The target was a DUF2017 family protein from Microbacteriaceae: MGHGQQGWRVSRIRRQSPSTITVELSVVERMLLSRLAEQLIEVLSDRTDPAMTRLLPNAYPDDPEASAEFYRFTADGLTERKLAGARAVLAAVSNDGPVVLTEPAPVQWLHAITDLRLTIANRLGIAHDGDLGRTDEAAMPLQHSYYWLGELQEQLVEALER

The starting binder was a nanobody: QVQLQESGGGLVQAGDSLRLSCAASGRASSLFTVGWFRQAPGKEREFVAGIILIFDLTHYADFVKGRFTISRDNVKNTVYLQMNSLKPEDTAVYYCAARIPILDMLEPEDYDYWGQGTQVTVSS

In silico complex, binder last:
Amino acid sequence: MGHGQQGWRVSRIRRQSPSTITVELSVVERMLLSRLAEQLIEVLSDRTDPAMTRLLPNAYPDDPEASAEFYRFTADGLTERKLAGARAVLAAVSNDGPVVLTEPAPVQWLHAITDLRLTIANRLGIAHDGDLGRTDEAAMPLQHSYYWLGELQEQLVEALER
Amino acid sequence: QVQLQESGGGLVQAGDSLRLSCAASGRASSLFTVGWFRQAPGKEREFVAGIILIFDLTHYADFVKGRFTISRDNVKNTVYLQMNSLKPEDTAVYYCAARIPILDMLEPEDYDYWGQGTQVTVSS
């Protein structure tokens, strides 16, 4: 072997067939995604969590009364769909076998990864993509998790477009 | 920019307990993963236990589950390996290793920072 690997592994999401997408995760990445999915489920179960303002969109930004009406009638349904996505991720990474996604799992995963990033962004104080938020050393592991989820999101979007 | 120092090794009898410490200094609060490896004479360095520090998520090699426990003291930037029911087969140099970015934890190549090792000898 003339050249070894550089001593690290990157998660990889690839379309394997017209109907399947595979997700390769290291032990660390699988453990991390499982824990983050559990935390997202906890956030979605607590309507008072500050991250909820990012997870539930304002459908009528120019009309506060219509926004409140929309929220009252649709928030439970949207929350249940987000819970289903988070639970789908948790179940898939909790199994010992390879992660193989078939419809509708890839889109469920995309939405769940987006929700994970929104939750972490709230906790890091990130106002928009590209904003650093907290910059202290103790925040770096959570920052790395946020950027890692962004890489997964990009790979999943690319796999879905194939 | 992270230094690791193991301590707590020594000579013990089979069945004894021993606690290893891995003290981290420098940019220790930025560490993502800490792992313990061991190397017996004539063998390759092998994974023993690992911890993801952000959530204290632990993972153990099959041969040590139930006997060893990895933990940490956030205030002291120290990770511990509590080793119970030691066997002569556990005789090795034990190494602490750490990494800042996300990667795996099972292989020596997954780690950027290493201590110098501490000898554990278990006599029958």

The site was mostly helical. The nanobody's CDR2 loop covered a largely hydrophobic patch around target V28, M31 and L32, CDR1 reached target E137 to P141, and CDR3 touched both target S26 to V28 and target H144 and W148. Residues are numbered sequentially along each chain, not by an antibody scheme. All structures and outcomes here were computed, with no binding measurements behind them.

The first candidate changed I to K at position 54 in CDR2, where the isoleucine rested against target P141 and L142. The predicted interface was far worse than that of the parent, meaning the best design so far. No reliable pose emerged, plausibly because a charged lysine is costly to bury against two nonpolar side chains. I54 stayed.

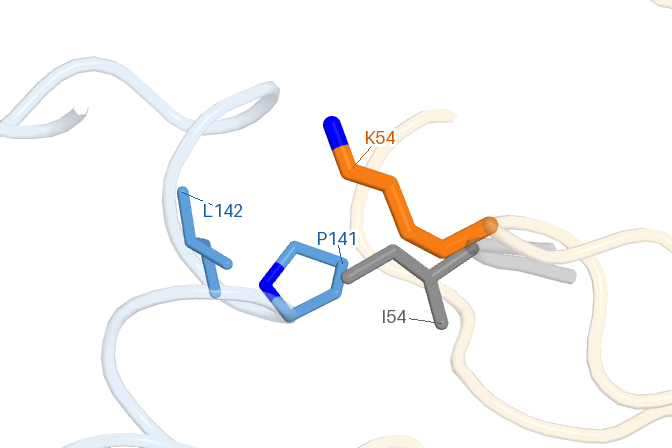
I to K at position 54 beside target P141 and L142, with the old side chain gray, the new one orange and target residues blue. Throughout, dashed lines are the polar contacts of just the one model drawn; the description keeps to bonds found in a majority of the models.

The next candidate combined I to L at position 52, F to Y at position 55 and L to R at position 103. In CDR2, I52 touched target V28 and M31, and F55 lay along target L32, R35, L36 and Q39. L103 in CDR3 only grazed the surface. Predicted binding rose, and this became the parent. L52 and Y55 kept the old contacts, the tyrosine added a hydrogen bond to target Q39, and R103 remained peripheral. Binder S30 also reached target E137. A ring that both packs and hydrogen bonds may suit this partly polar stretch, though no mutation could be credited alone.

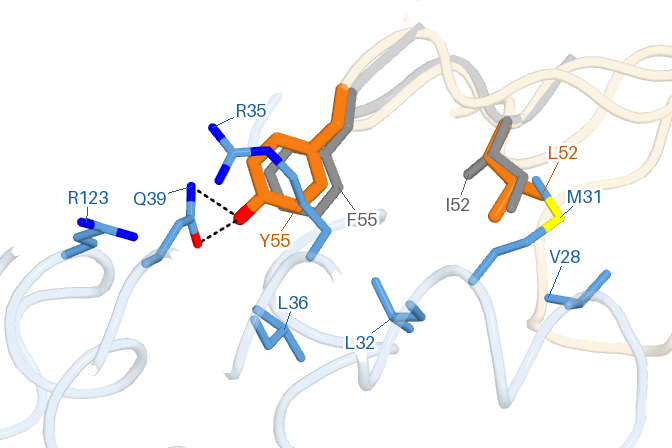
F to Y at position 55 and I to L at position 52, with target V28, M31, L32, R35, L36 and Q39.

Then came L to V at position 57, a CDR2 residue lying against target M31 and R35. The model estimated that this boosted binding, and it was carried forward. Valine kept both contacts while others shifted: binder Y55 left target Q39 to hydrogen bond with target S145, binder S29 met target A138, and binder M105 met target M31. The shorter side chain may have let the nanobody settle more snugly.

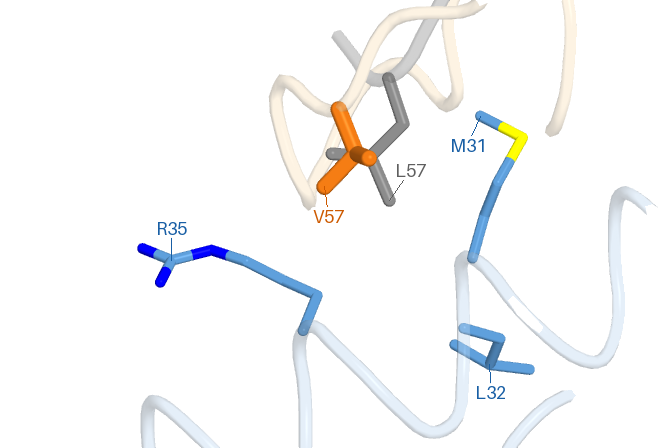
L to V at position 57, with target M31, L32 and R35.

The following candidate made S to L at position 29, D to Y at position 104 and D to V at position 110. S29 touched target A138, D104 sat against target S26 and hydrogen bonded to the backbone of target V27, and D110 had no lasting contact. The modelled interface came out far worse than the parent's, without a dependable pose. Losing the aspartate's backbone bond was one possible cause.

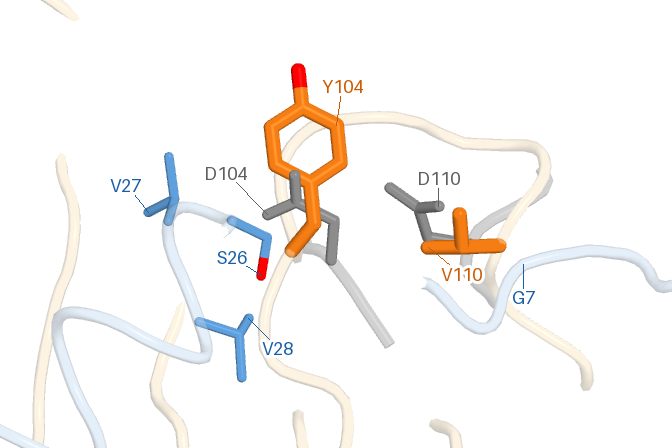
D to Y at position 104 and D to V at position 110, laid onto the parent's pose, with target G7, S26, V27 and V28.

Another tried S to P at position 29, S to Y at position 30 and D to Y at position 110. In CDR1, S29 touched target A138 and S30 touched target E137 and M140, while D110 had no steady partner. Predicted binding dropped steeply, and the nanobody could not be placed with confidence. A rigid proline or bulky tyrosine may have disrupted the fit of CDR1, although position 110 could not be excluded.

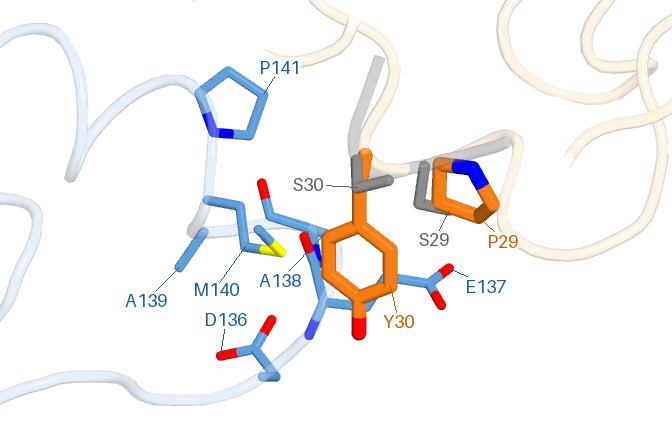
S to Y at position 30 and S to P at position 29, laid onto the parent's pose, with target D136 through P141.

Next, A to P at position 28 was paired with D to S at position 104. A28 only brushed target E137, whereas D104 held the backbone of target V27. The model estimated greatly diminished binding. P28 had no stable contact, and S104 merely grazed target V28, with the backbone bond gone. Serine was probably too short to replace the carboxylate, though proline may also have strained CDR1.

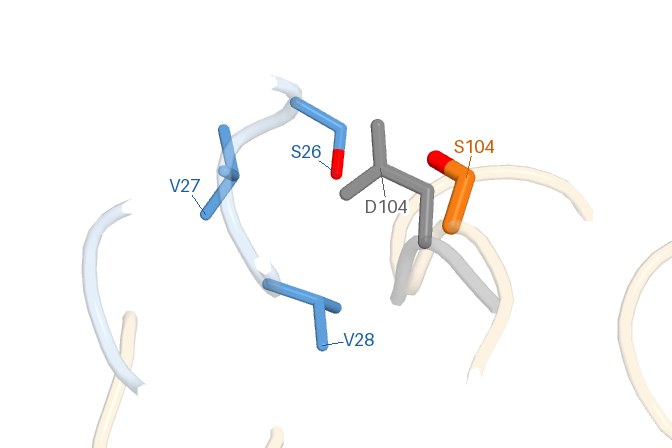
D to S at position 104, with target S26, V27 and V28.

A CDR2 candidate changed L to M at position 52 and T to Y at position 58. L52 by now nestled against target V28, M31 and L32, and T58 skimmed target M31. The predicted interface was worse than the parent's. Both new residues touched what the old ones had, so the contacts did not explain the loss.

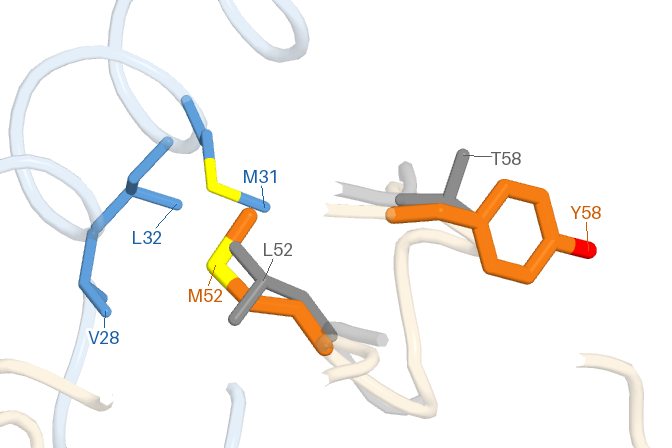
L to M at position 52 and T to Y at position 58, with target V28, M31 and L32.

In CDR3, I to T at position 102 came with D to E at position 104. I102 leaned on target H144 and W148, and D104 engaged target S26 and V27. Computed binding fell sharply, leaving no trustworthy pose. Threonine offers less nonpolar surface to those rings, and glutamate holds its charge farther out, so either could have spoiled the fit.

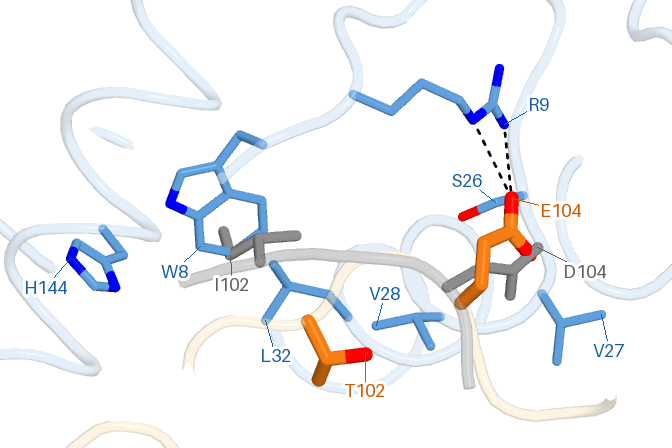
D to E at position 104 and I to T at position 102, with target residues including S26, V27, V28 and H144.

The next pair was H to W at position 59 and D to L at position 104. Both old residues met target V27, with H59 also touching target M31 and D104 target S26. By the model's estimate, binding was much diminished, and no pose was convincing. Leucine's side chain cannot accept a hydrogen bond, and tryptophan may have been too large for the histidine's place.

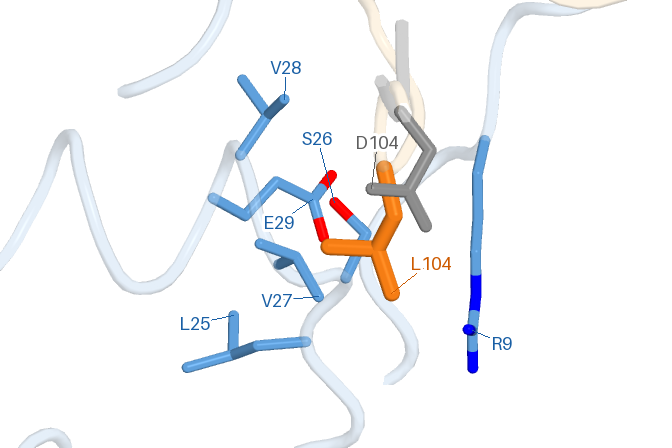
D to L at position 104, laid onto the parent's pose, with target R9 and L25 through E29.

Another candidate carried F to V at position 32, D to F at position 104 and L to M at position 106. Binder F32 bridged target L32 and P141, while D104 and L106 both contacted target V27. The computed interface was far poorer than the parent's, with no reliable placement. Every replacement of D104 had now accompanied a large predicted loss. That suggested a need for aspartate, although it was never mutated alone, and shrinking F32 could also have hurt.

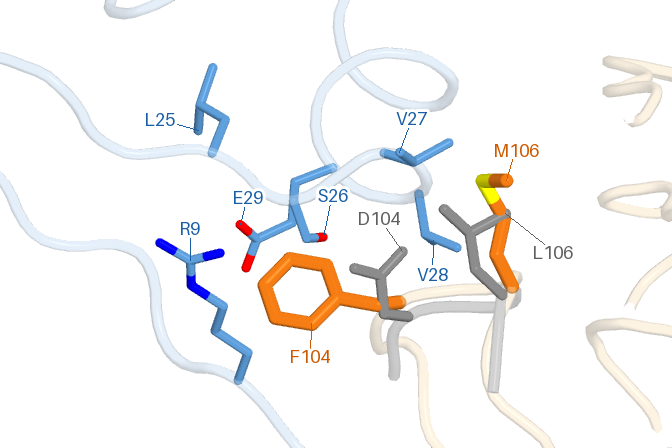
D to F at position 104 and L to M at position 106, laid onto the parent's pose, with target R9 and L25 through E29.

Then S to Q at position 29 was combined with P to G at position 101. S29 touched target A138, and P101 made only glancing contact with target H144. Predicted binding rose, making this the new parent. Q29 lay against both target E137 and A138, with a backbone hydrogen bond to E137, while G101 stayed marginal. The broader CDR1 contact may have helped, as may freeing CDR3 from a rigid proline.

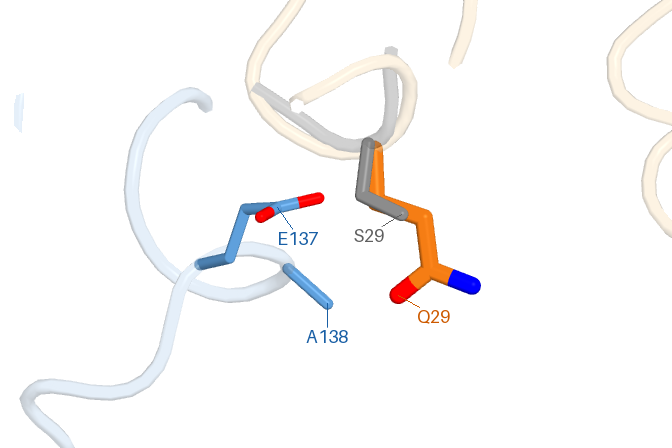
S to Q at position 29, with target E137 and A138.

A single mutation followed, L to F at position 31, where the leucine scarcely reached target P141. The model estimated essentially unchanged binding, so the parent was kept. The phenylalanine was just as peripheral, which probably explained the tolerance. Binder Q29 lost its hold on target E137, but binder S30 gained a hydrogen bond to that residue's backbone.

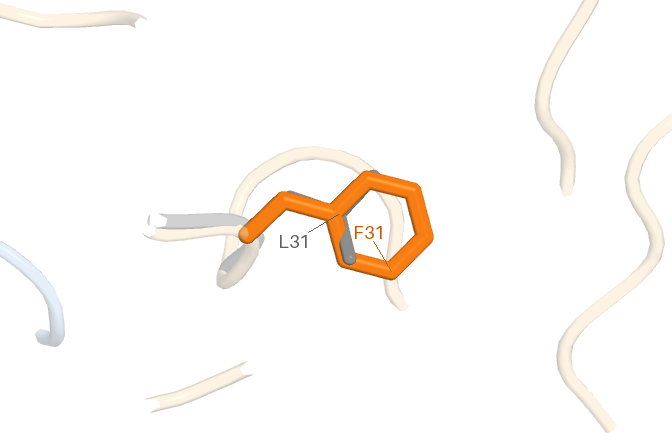
L to F at position 31, with no target residue near enough to be drawn.

Next was Q to N at position 29, shortening the side chain that lay on target E137 and A138. The predicted interface was about equal to the parent's, and Q29 stayed. Asparagine touched both residues without the backbone hydrogen bond, suggesting that this bond mattered little.

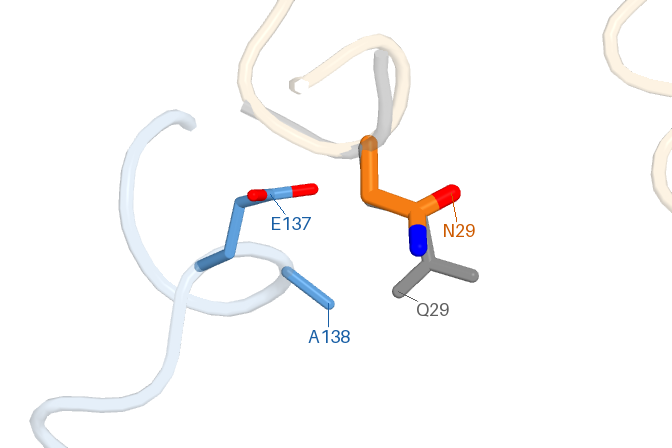
Q to N at position 29, with target E137 and A138.

The following candidate joined L to D at position 31 with I to L at position 102. L31 lightly touched target P141, and I102 rested on target H144 and W148. Modelled binding dropped a long way, and the pose became uncertain. A charge near the hydrophobic patch could have been responsible. So could the loss of isoleucine's shape, since both candidates that altered I102 fared badly, though neither isolated it.

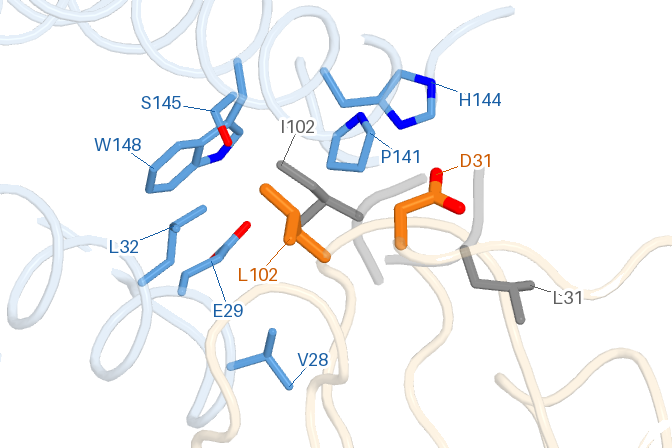
I to L at position 102 and L to D at position 31, with target residues including L32, P141, H144 and W148.

Then came I to V at position 100, a CDR3 residue that skimmed target M140 and H144. The model estimated no real change in binding, and the parent stood. Valine sat more firmly against target H144, but that contact apparently added little.

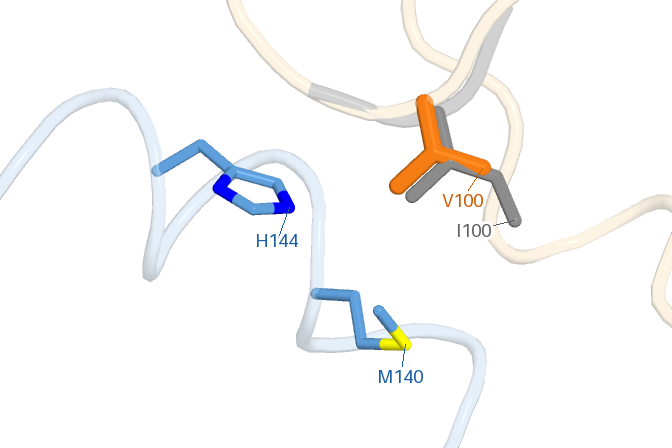
I to V at position 100, with target M140 and H144.

Also in CDR3, G to E at position 101 was paired with R to G at position 103. G101 grazed target H144, and R103 had come to rest on target W8. Predicted binding stayed level, so neither was adopted. E101 remained marginal, while G103 traded the W8 contact for a backbone hydrogen bond to target S26. Binder A28 and I100 gained backbone bonds to target E137 and H144, respectively, so gains and losses may have cancelled.

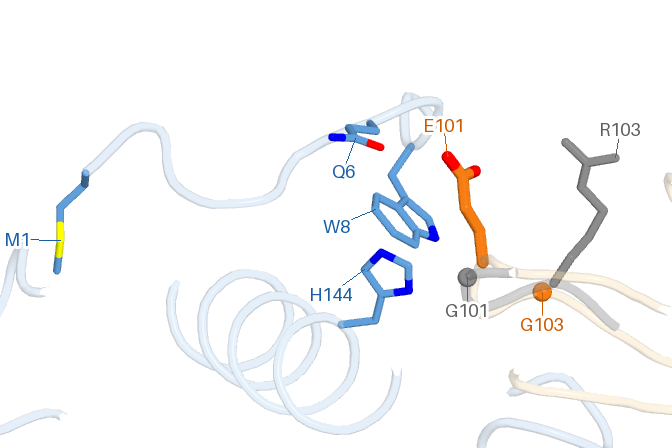
R to G at position 103 and G to E at position 101, with target M1, Q6, W8 and H144.

The best design overall therefore differed from the start by Q29, L52, Y55, V57, G101 and R103. Its interface was confidently modelled, and its predicted binding was far better than the starting nanobody's.

Its sequence was: QVQLQESGGGLVQAGDSLRLSCAASGRAQSLFTVGWFRQAPGKEREFVAGILLIYDVTHYADFVKGRFTISRDNVKNTVYLQMNSLKPEDTAVYYCAARIGIRDMLEPEDYDYWGQGTQVTVSS

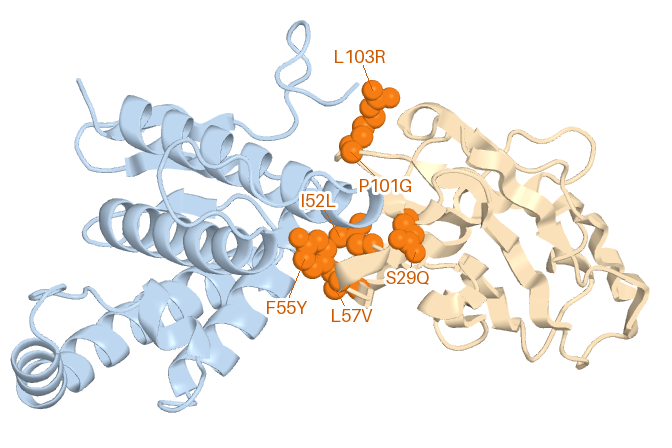
The whole final complex, with the target pale blue, the binder pale orange and side chains that differ from the start as orange spheres.

For this target, the predictions favored a closely fitted hydrophobic center. Binder L52, V57, H59, M105 and L106 covered the target helix from V27 to R35, while binder F32 and I54 met target P141. Single mutations gave the clearest evidence, preferring valine to leucine at position 57 and isoleucine to lysine at position 54. Binder Y55 supplied a ring against target L32, R35 and L36, plus a hydrogen bond to target S145.

Around that center, combined mutations pointed to keeping binder I102 against target H144 and W148, and binder D104 beside target S26, where it bonded to the target backbone (at V28 in the final model). An amide side chain, Q or N, suited binder position 29, and positions 100, 101 and 103 allowed some variety. The predictions argued against a buried lysine at position 54 and, less certainly, against replacing D104 or I102, putting an acid at position 31, or crowding positions 29 and 30 with proline and tyrosine.